Fitting a nanobody to a greasy patch with an acidic edge

A surface that sets leucines and aromatic rings beside acidic side chains poses two chemical problems at once. Hydrophobic groups gain from being covered, while charged groups pay for any water they lose unless a polar partner replaces it. Our target, an HTH araC/xylS-type domain-containing protein from Bacillales, offers such a surface, and the binder is a nanobody. All structures and binding outcomes here are computed predictions, with nothing measured at the bench.

Target sequence: MDLLVKLNEALDYIEDNLTSEIDYKEIAGVACCSEYHFKRMFSFLAGVPLSEYIRRRRAISGLTPR

Starting nanobody: DVQLVESGGGLVQPGGSLRLSCAASGRLRRNYGIGWFRQAPGKAREFVVAILYDGSTIDAVSLEGRFTISRDNAKNTVYLQINSLRPEDTAVYYCASFNVAFAGLARDERFYLYWGQGTLVTVSS

Structure prediction before any mutation:
Amino acid sequence: MDLLVKLNEALDYIEDNLTSEIDYKEIAGVACCSEYHFKRMFSFLAGVPLSEYIRRRRAISGLTPR
Amino acid sequence: DVQLVESGGGLVQPGGSLRLSCAASGRLRRNYGIGWFRQAPGKAREFVVAILYDGSTIDAVSLEGRFTISRDNAKNTVYLQINSLRPEDTAVYYCASFNVAFAGLARDERFYLYWGQGTLVTVSS
Repeated sequence: MDLLVKLNEALDYIEDNLTSEIDYKEIAGVACCSEYHFKRMFSFLAGVPLSEYIRRRRAISGLTPR
Repeated sequence: DVQLVESGGGLVQPGGSLRLSCAASGRLRRNYGIGWFRQAPGKAREFVVAILYDGSTIDAVSLEGRFTISRDNAKNTVYLQINSLRPEDTAVYYCASFNVAFAGLARDERFYLYWGQGTLVTVSS
């Protein structure tokens, strides 16, 4: 399975759950890797910590109806 | 799933202009952006420009402002206006989508998930 596809599925999971509690282990499970490896990989690729990304997405989504 | 279809390519003379369209089937989610790449004959595919859902853009430094990207979210379509066309702009132009989390890597084609089939632009005298 293509890593890019798995990463995008994890990002879609985050987007679909922005108004709920998000379990980081579940995110990493969608990407088929451990929570520690997912967080490190995400920070390297996105340039921000996963928690900061989620905070930013929540802020933007709170200003824009879904 | 998202499908992307480019249109608007064709044969033009140097100095002319073209507007390319990238129509998405389905609704692109707000956390995805659209980028344009081009591949000239015998060359590697290169980044041209990208646009995010909010209208912010990411430009290739070398294109001298001749390429302008815009989007119409109601039509689910992104446009690439190419002005002052030169023979070296001859290429197949591809649109593709990327997740906003990878906006810092938008110049790298490896982070684009969905791709169109391309539209040919030929600039010749």

Numbering runs sequentially along each chain, with no antibody scheme. The site is helical. The nanobody's CDR3 loop covers a hydrophobic patch that includes target Leu7, Leu11, Phe42 and Leu45, while CDR1 meets polar Asn8 and acidic Asp12, Glu15 and Asp16. Mutations are always in the binder, and each variant is compared with the reference, the best design so far.

Is binding preserved with R29S, L105V and Y112F together? Prediction: no, it's reduced. In the reference, Arg29 in CDR1 forms a salt bridge with target Asp16, while in CDR3 Leu105 rests against target Leu45 and Tyr112 grazes Leu4. Serine removes a charge, valine shortens a hydrophobic side chain and phenylalanine drops a hydroxyl. The variant has no reliable modelled pose, so the blame can't be divided.

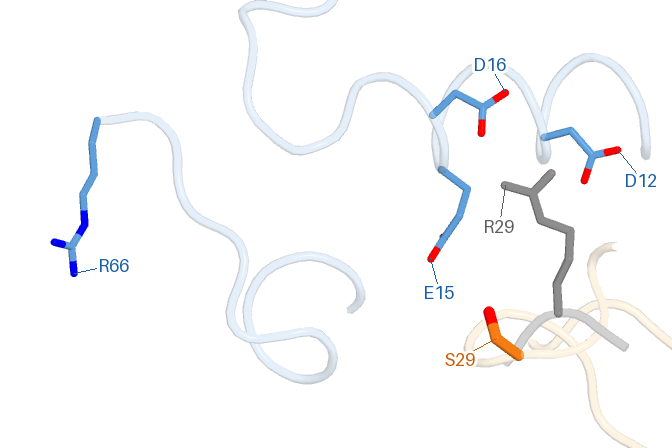
R29S near target Asp12, Glu15 and Asp16, with the old side chain in gray, the new one in orange and target residues in blue. Here and below, any dashes link polar atoms that lie close in one sampled model; the description keeps to bonds found in a majority of the models.

Is the combination of Y32F, A101L and L113I bad news for binding? Prediction: yes, binding suffers badly. Tyr32 in CDR1 hydrogen-bonds to target Asn8 and Asp12. In CDR3, Ala101 nestles among target Leu11, Phe42 and Tyr53, and Leu113 covers Leu4, Val5 and Asn8. Losing the hydroxyl, crowding the alanine's niche or reshaping the leucine could each hurt, but no dependable complex emerges to tell us.

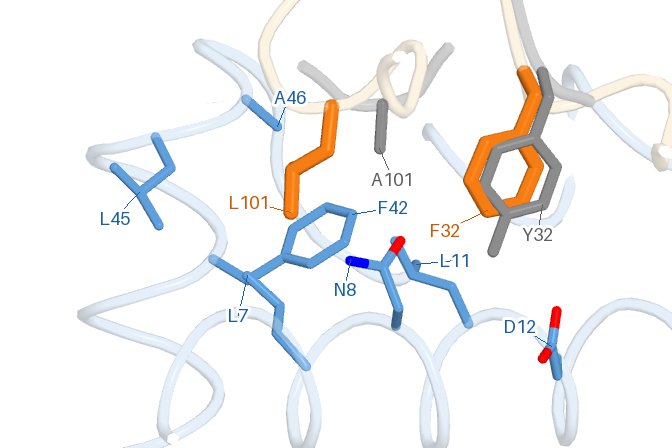
A101L and Y32F with target Asn8, Leu11, Asp12 and Phe42.

Would the nanobody bind better or worse after R30L, N31M and F111I? Prediction: much worse. In CDR1, Arg30 has no lasting target contact and Asn31 lies against target Glu15, while Phe111 in CDR3 meets Leu45. The mutations make a loop facing acidic residues greasier and remove a ring from the hydrophobic patch. Either could be costly, and the variant's placement is too uncertain to say which.

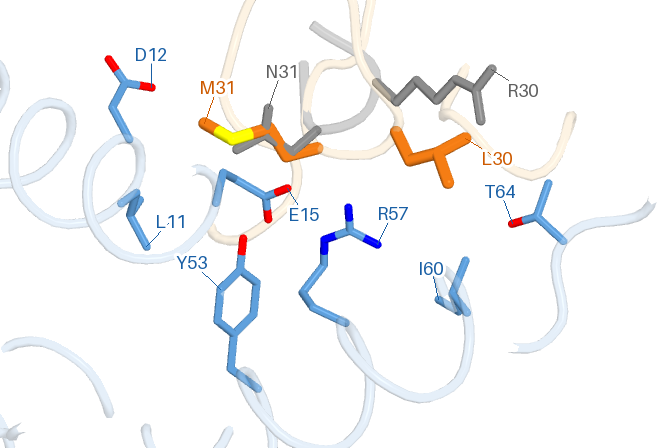
N31M and R30L with target Asp12, Glu15 and Arg57.

Does binding survive R29S on its own? Prediction: it's reduced. Arg29 lies along target Asp12 and pairs with Asp16, whereas serine, short and neutral, holds on to neither. Binder Arg27 picks up a salt bridge to Asp16, but Tyr32 loses its hydrogen bond to target Asn8. A neighboring arginine is apparently an incomplete substitute.

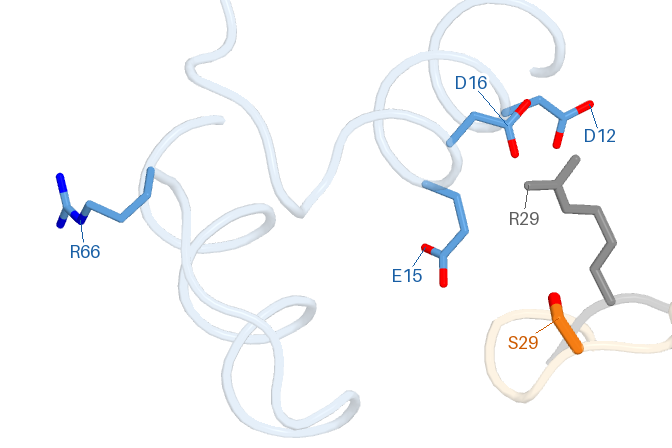
R29S with target Asp12, Glu15, Asp16 and Arg66.

Is F102L, in CDR3, bad news for binding? Prediction: no, good news, binding rises. Phe102 touches target Leu7, Leu11 and Leu45. Leucine keeps Leu7 and Leu45 and gives up Leu11, while binder Tyr32 settles against target Asp12. A compact, branched side chain may fit this leucine-lined surface more comfortably than a flat ring. The F102L variant becomes the reference.

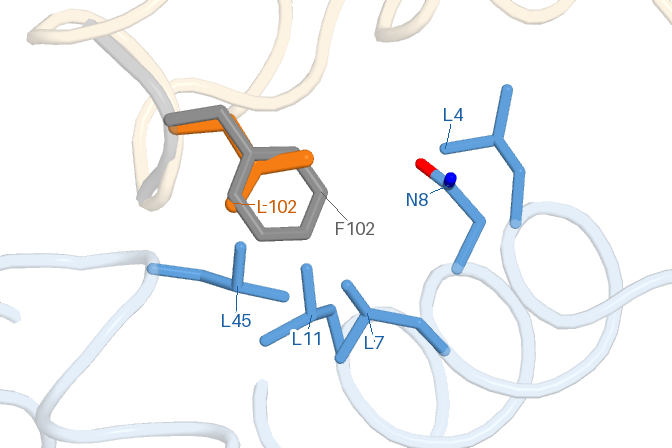
F102L among target Leu7, Leu11 and Leu45.

Would binding be better or worse after Y32I? Prediction: neither, it should be similar. Isoleucine can't make the tyrosine's hydrogen bonds to target Asn8 and Asp12, and it keeps no consistent target contact at all. Those bonds seem dispensable in this setting, and the reference keeps Tyr32.

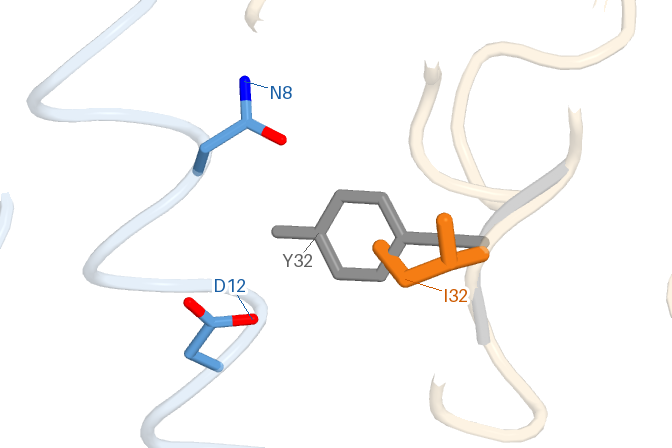
Y32I beside target Asn8 and Asp12.

Is binding preserved when CDR3 takes L102Y, L105I and Y112S? Prediction: no, it's greatly reduced. Binder Leu102 and Leu105 both meet target Leu45, Leu102 also reaches Leu7, and Tyr112 skims Leu4. A polar hydroxyl at 102 could sit poorly among leucines, but the other mutations change shape and size too, and there is no trustworthy pose to separate their effects.

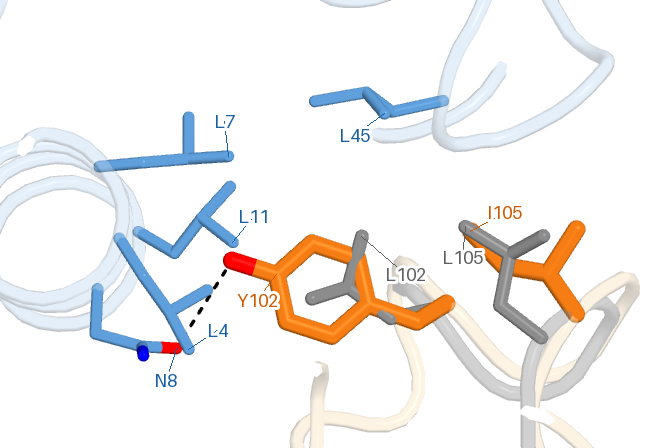
L102Y and L105I with target Leu7, Leu11 and Leu45.

Does N99D spell trouble for binding? Prediction: yes, binding suffers severely. Asn99 in CDR3 leans on target Leu11. Aspartate is nearly the same shape but puts a negative charge beside that leucine and near target Asp12. An unpartnered charge is a plausible culprit, though the variant can't be placed reliably enough to check.

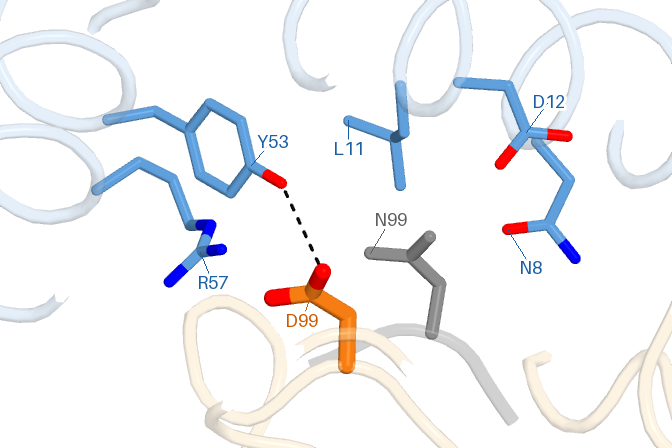
N99D with target Asn8, Leu11 and Asp12.

Would the nanobody bind better or worse after V100I? Prediction: neither, binding stays about level. Val100 in CDR3 only brushes target Tyr53 and Arg57. The slightly longer isoleucine makes firmer contact with Arg57, and binder Arg29 adds a salt bridge to target Asp12. The extra contacts bring no clear predicted benefit, so valine stays.

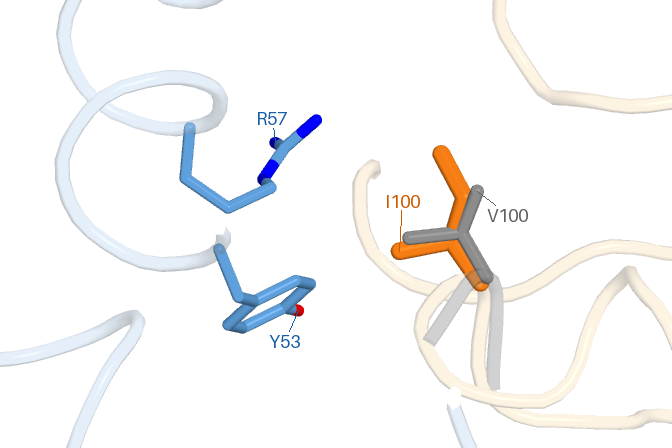
V100I next to target Tyr53 and Arg57.

Is binding preserved with Y32F alone? Prediction: no, it drops. Without the hydroxyl, the hydrogen bonds to target Asn8 and Asp12 disappear and the ring makes only glancing contact. Isoleucine loses those bonds without a similar penalty, so their loss can't be the whole explanation. Perhaps a bulky ring is a liability here unless it is anchored.

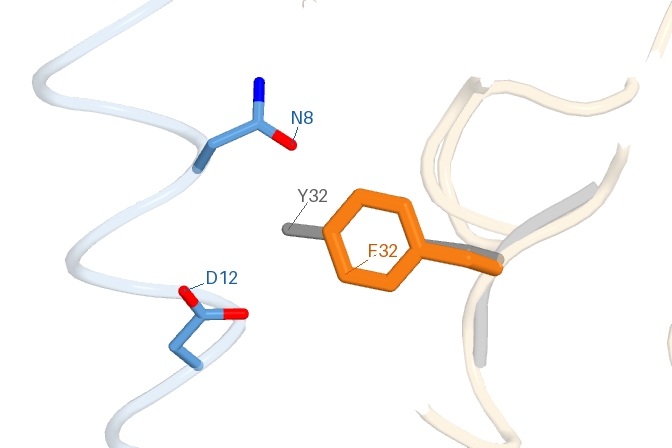
Y32F beside target Asn8 and Asp12.

Is L102M bad news for binding? Prediction: yes, very bad news. Leu102 sits against target Leu7 and Leu45, and methionine, though also hydrophobic, yields no convincing pose. It is unbranched and more flexible than either leucine or phenylalanine, which suggests that this position needs a well-defined shape as well as grease.

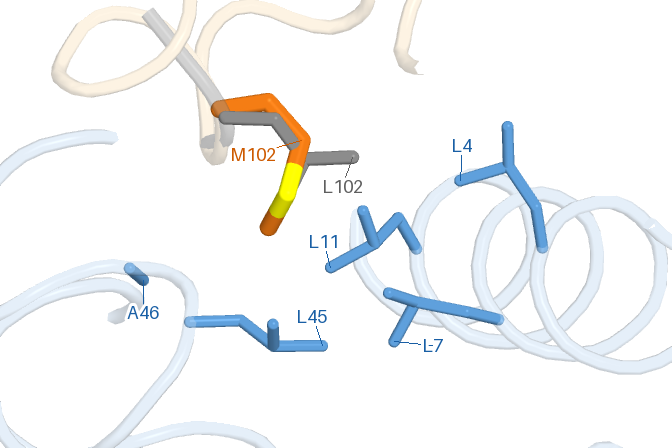
L102M among target Leu7, Leu11 and Leu45.

Would binding be better or worse after R29I, N99L and V100N? Prediction: far worse. Arg29 pairs with target Asp16, Asn99 touches Leu11, and Val100 lies at the fringe near Tyr53 and Arg57. The variant's pose is unresolved. Losing the arginine probably contributes, given R29S, but making position 99 greasy and position 100 polar may matter too.

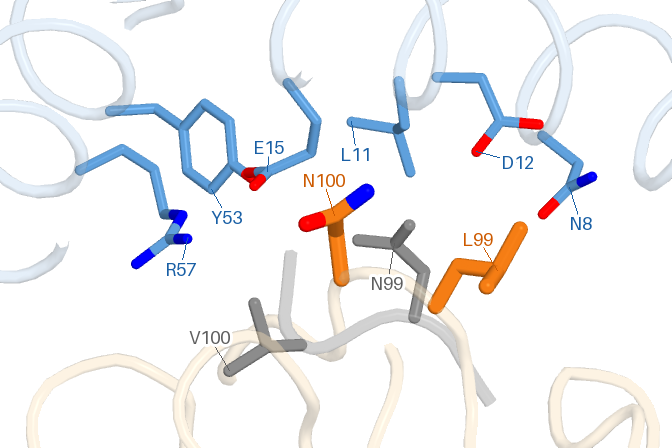
N99L and V100N with target Leu11, Asp12, Tyr53 and Arg57.

Does the Y32W variant preserve binding? Prediction: no, it's weakened. Tryptophan gives up the tyrosine's bonds to target Asn8 and Asp12 and finds no stable contact in their place, although binder Arg29 gains a salt bridge to Asp12. As with phenylalanine, an unanchored ring seems to be a burden that the smaller isoleucine avoids.

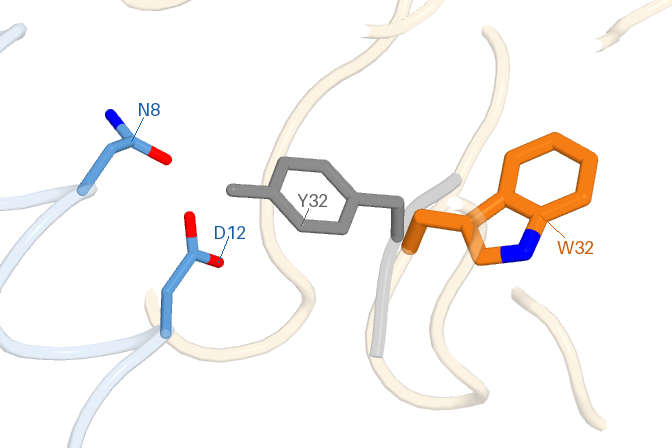
Y32W beside target Asn8 and Asp12.

Are L28I, Y32K and N99D together bad news for binding? Prediction: no, binding improves. Position 28 in CDR1 has no steady hold on the target before or after. Lys32 keeps a hydrogen bond to target Asn8 and forms a salt bridge with Asp12, which binder Arg29 now pairs with too. Asp99 still touches Leu11, with its charge close to the like charge of Asp12.

Since N99D alone is predicted to be so damaging, context clearly matters. The lysine's positive charge may make the aspartate tolerable, but no single mutation can claim the gain. All three are carried into the new reference.

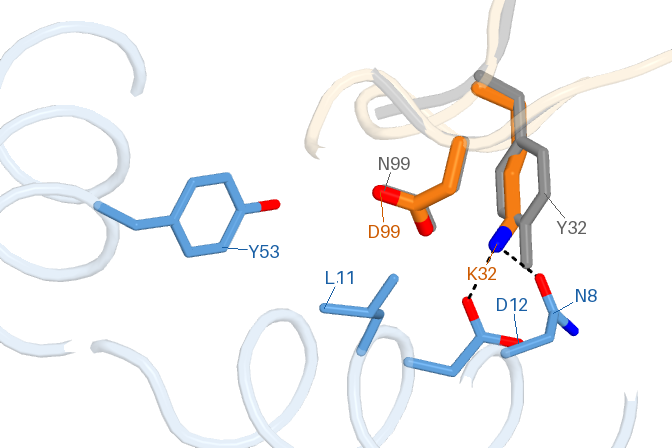
N99D and Y32K with target Asn8, Leu11 and Asp12.

Would the nanobody bind better or worse after D99M? Prediction: worse. Methionine removes the like-charge pairing with target Asp12 and extends contact from Leu11 to Leu4, Leu7 and Asn8. Binder Asn31 also gains a hydrogen bond to the Leu11 backbone, while Val100 loses touch with target Arg57. These mostly attractive changes don't explain the result. One possibility is that Asp99 helps balance the nearby Lys32.

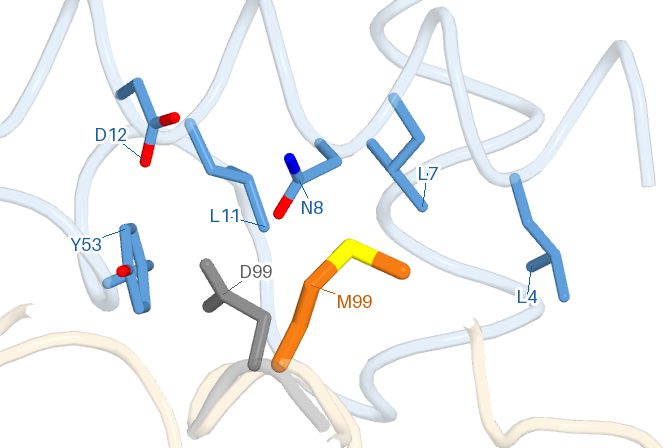
D99M with target Leu4, Leu7, Asn8, Leu11 and Asp12.

Is binding preserved with K32L? Prediction: no, it falls sharply. Leucine can supply neither the lysine's hydrogen bond to target Asn8 nor its salt bridge to Asp12, and no credible pose remains. Isoleucine is tolerated here when position 99 is asparagine, so the lysine may matter especially when binder Asp99 sits near target Asp12.

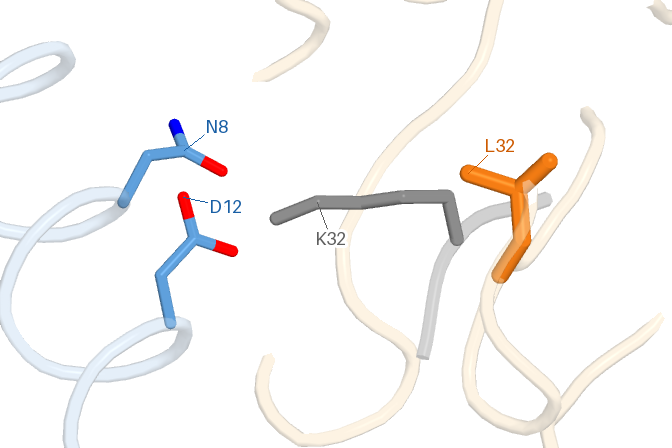
K32L beside target Asn8 and Asp12.

The best design overall carries L28I, Y32K, N99D and F102L. It has a confidently modelled interface and is predicted to bind far better than the starting nanobody.

Final nanobody: DVQLVESGGGLVQPGGSLRLSCAASGRIRRNKGIGWFRQAPGKAREFVVAILYDGSTIDAVSLEGRFTISRDNAKNTVYLQINSLRPEDTAVYYCASFDVALAGLARDERFYLYWGQGTLVTVSS

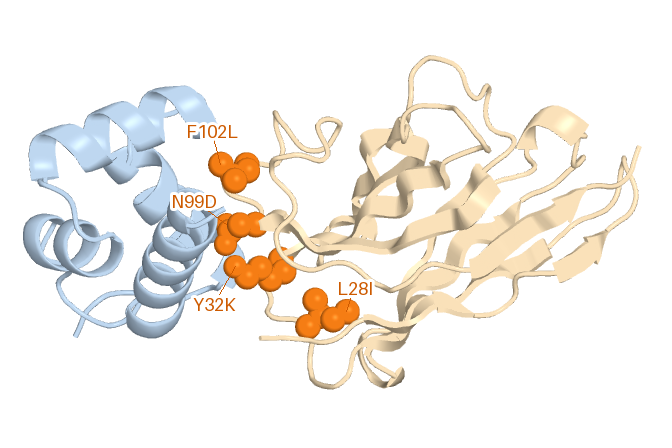
The final complex, with the target in pale blue, the binder in pale orange and side chains that differ from the start as orange spheres.

So what does this target want? Along the acidic edge, the predictions favor long, positively charged side chains: binder Arg29 for target Asp12 and Asp16, and Lys32 for Asn8 and Asp12, with polar Asn31 hydrogen-bonding to Asp12 and resting against Glu15. They favor Asp99 only in a design that also has Lys32, so those two are best kept together.

On the hydrophobic patch, they favor leucine at binder position 102, against target Leu7 and Leu45. Around it, small Ala101 fits among Leu11, Phe42 and Tyr53, Leu105 and Phe111 cover Leu45, and Leu113 meets Leu4, Val5 and Asn8. These supporting residues are only ever mutated in groups, so their individual needs remain open. Position 100 accepts valine or isoleucine.

The predictions argue against losing Arg29, placing phenylalanine or tryptophan at 32, using methionine at 99 or 102, and leaving an acid at 99 without a positive partner. Above all, they favor matching shape and charge over simply adding contacts.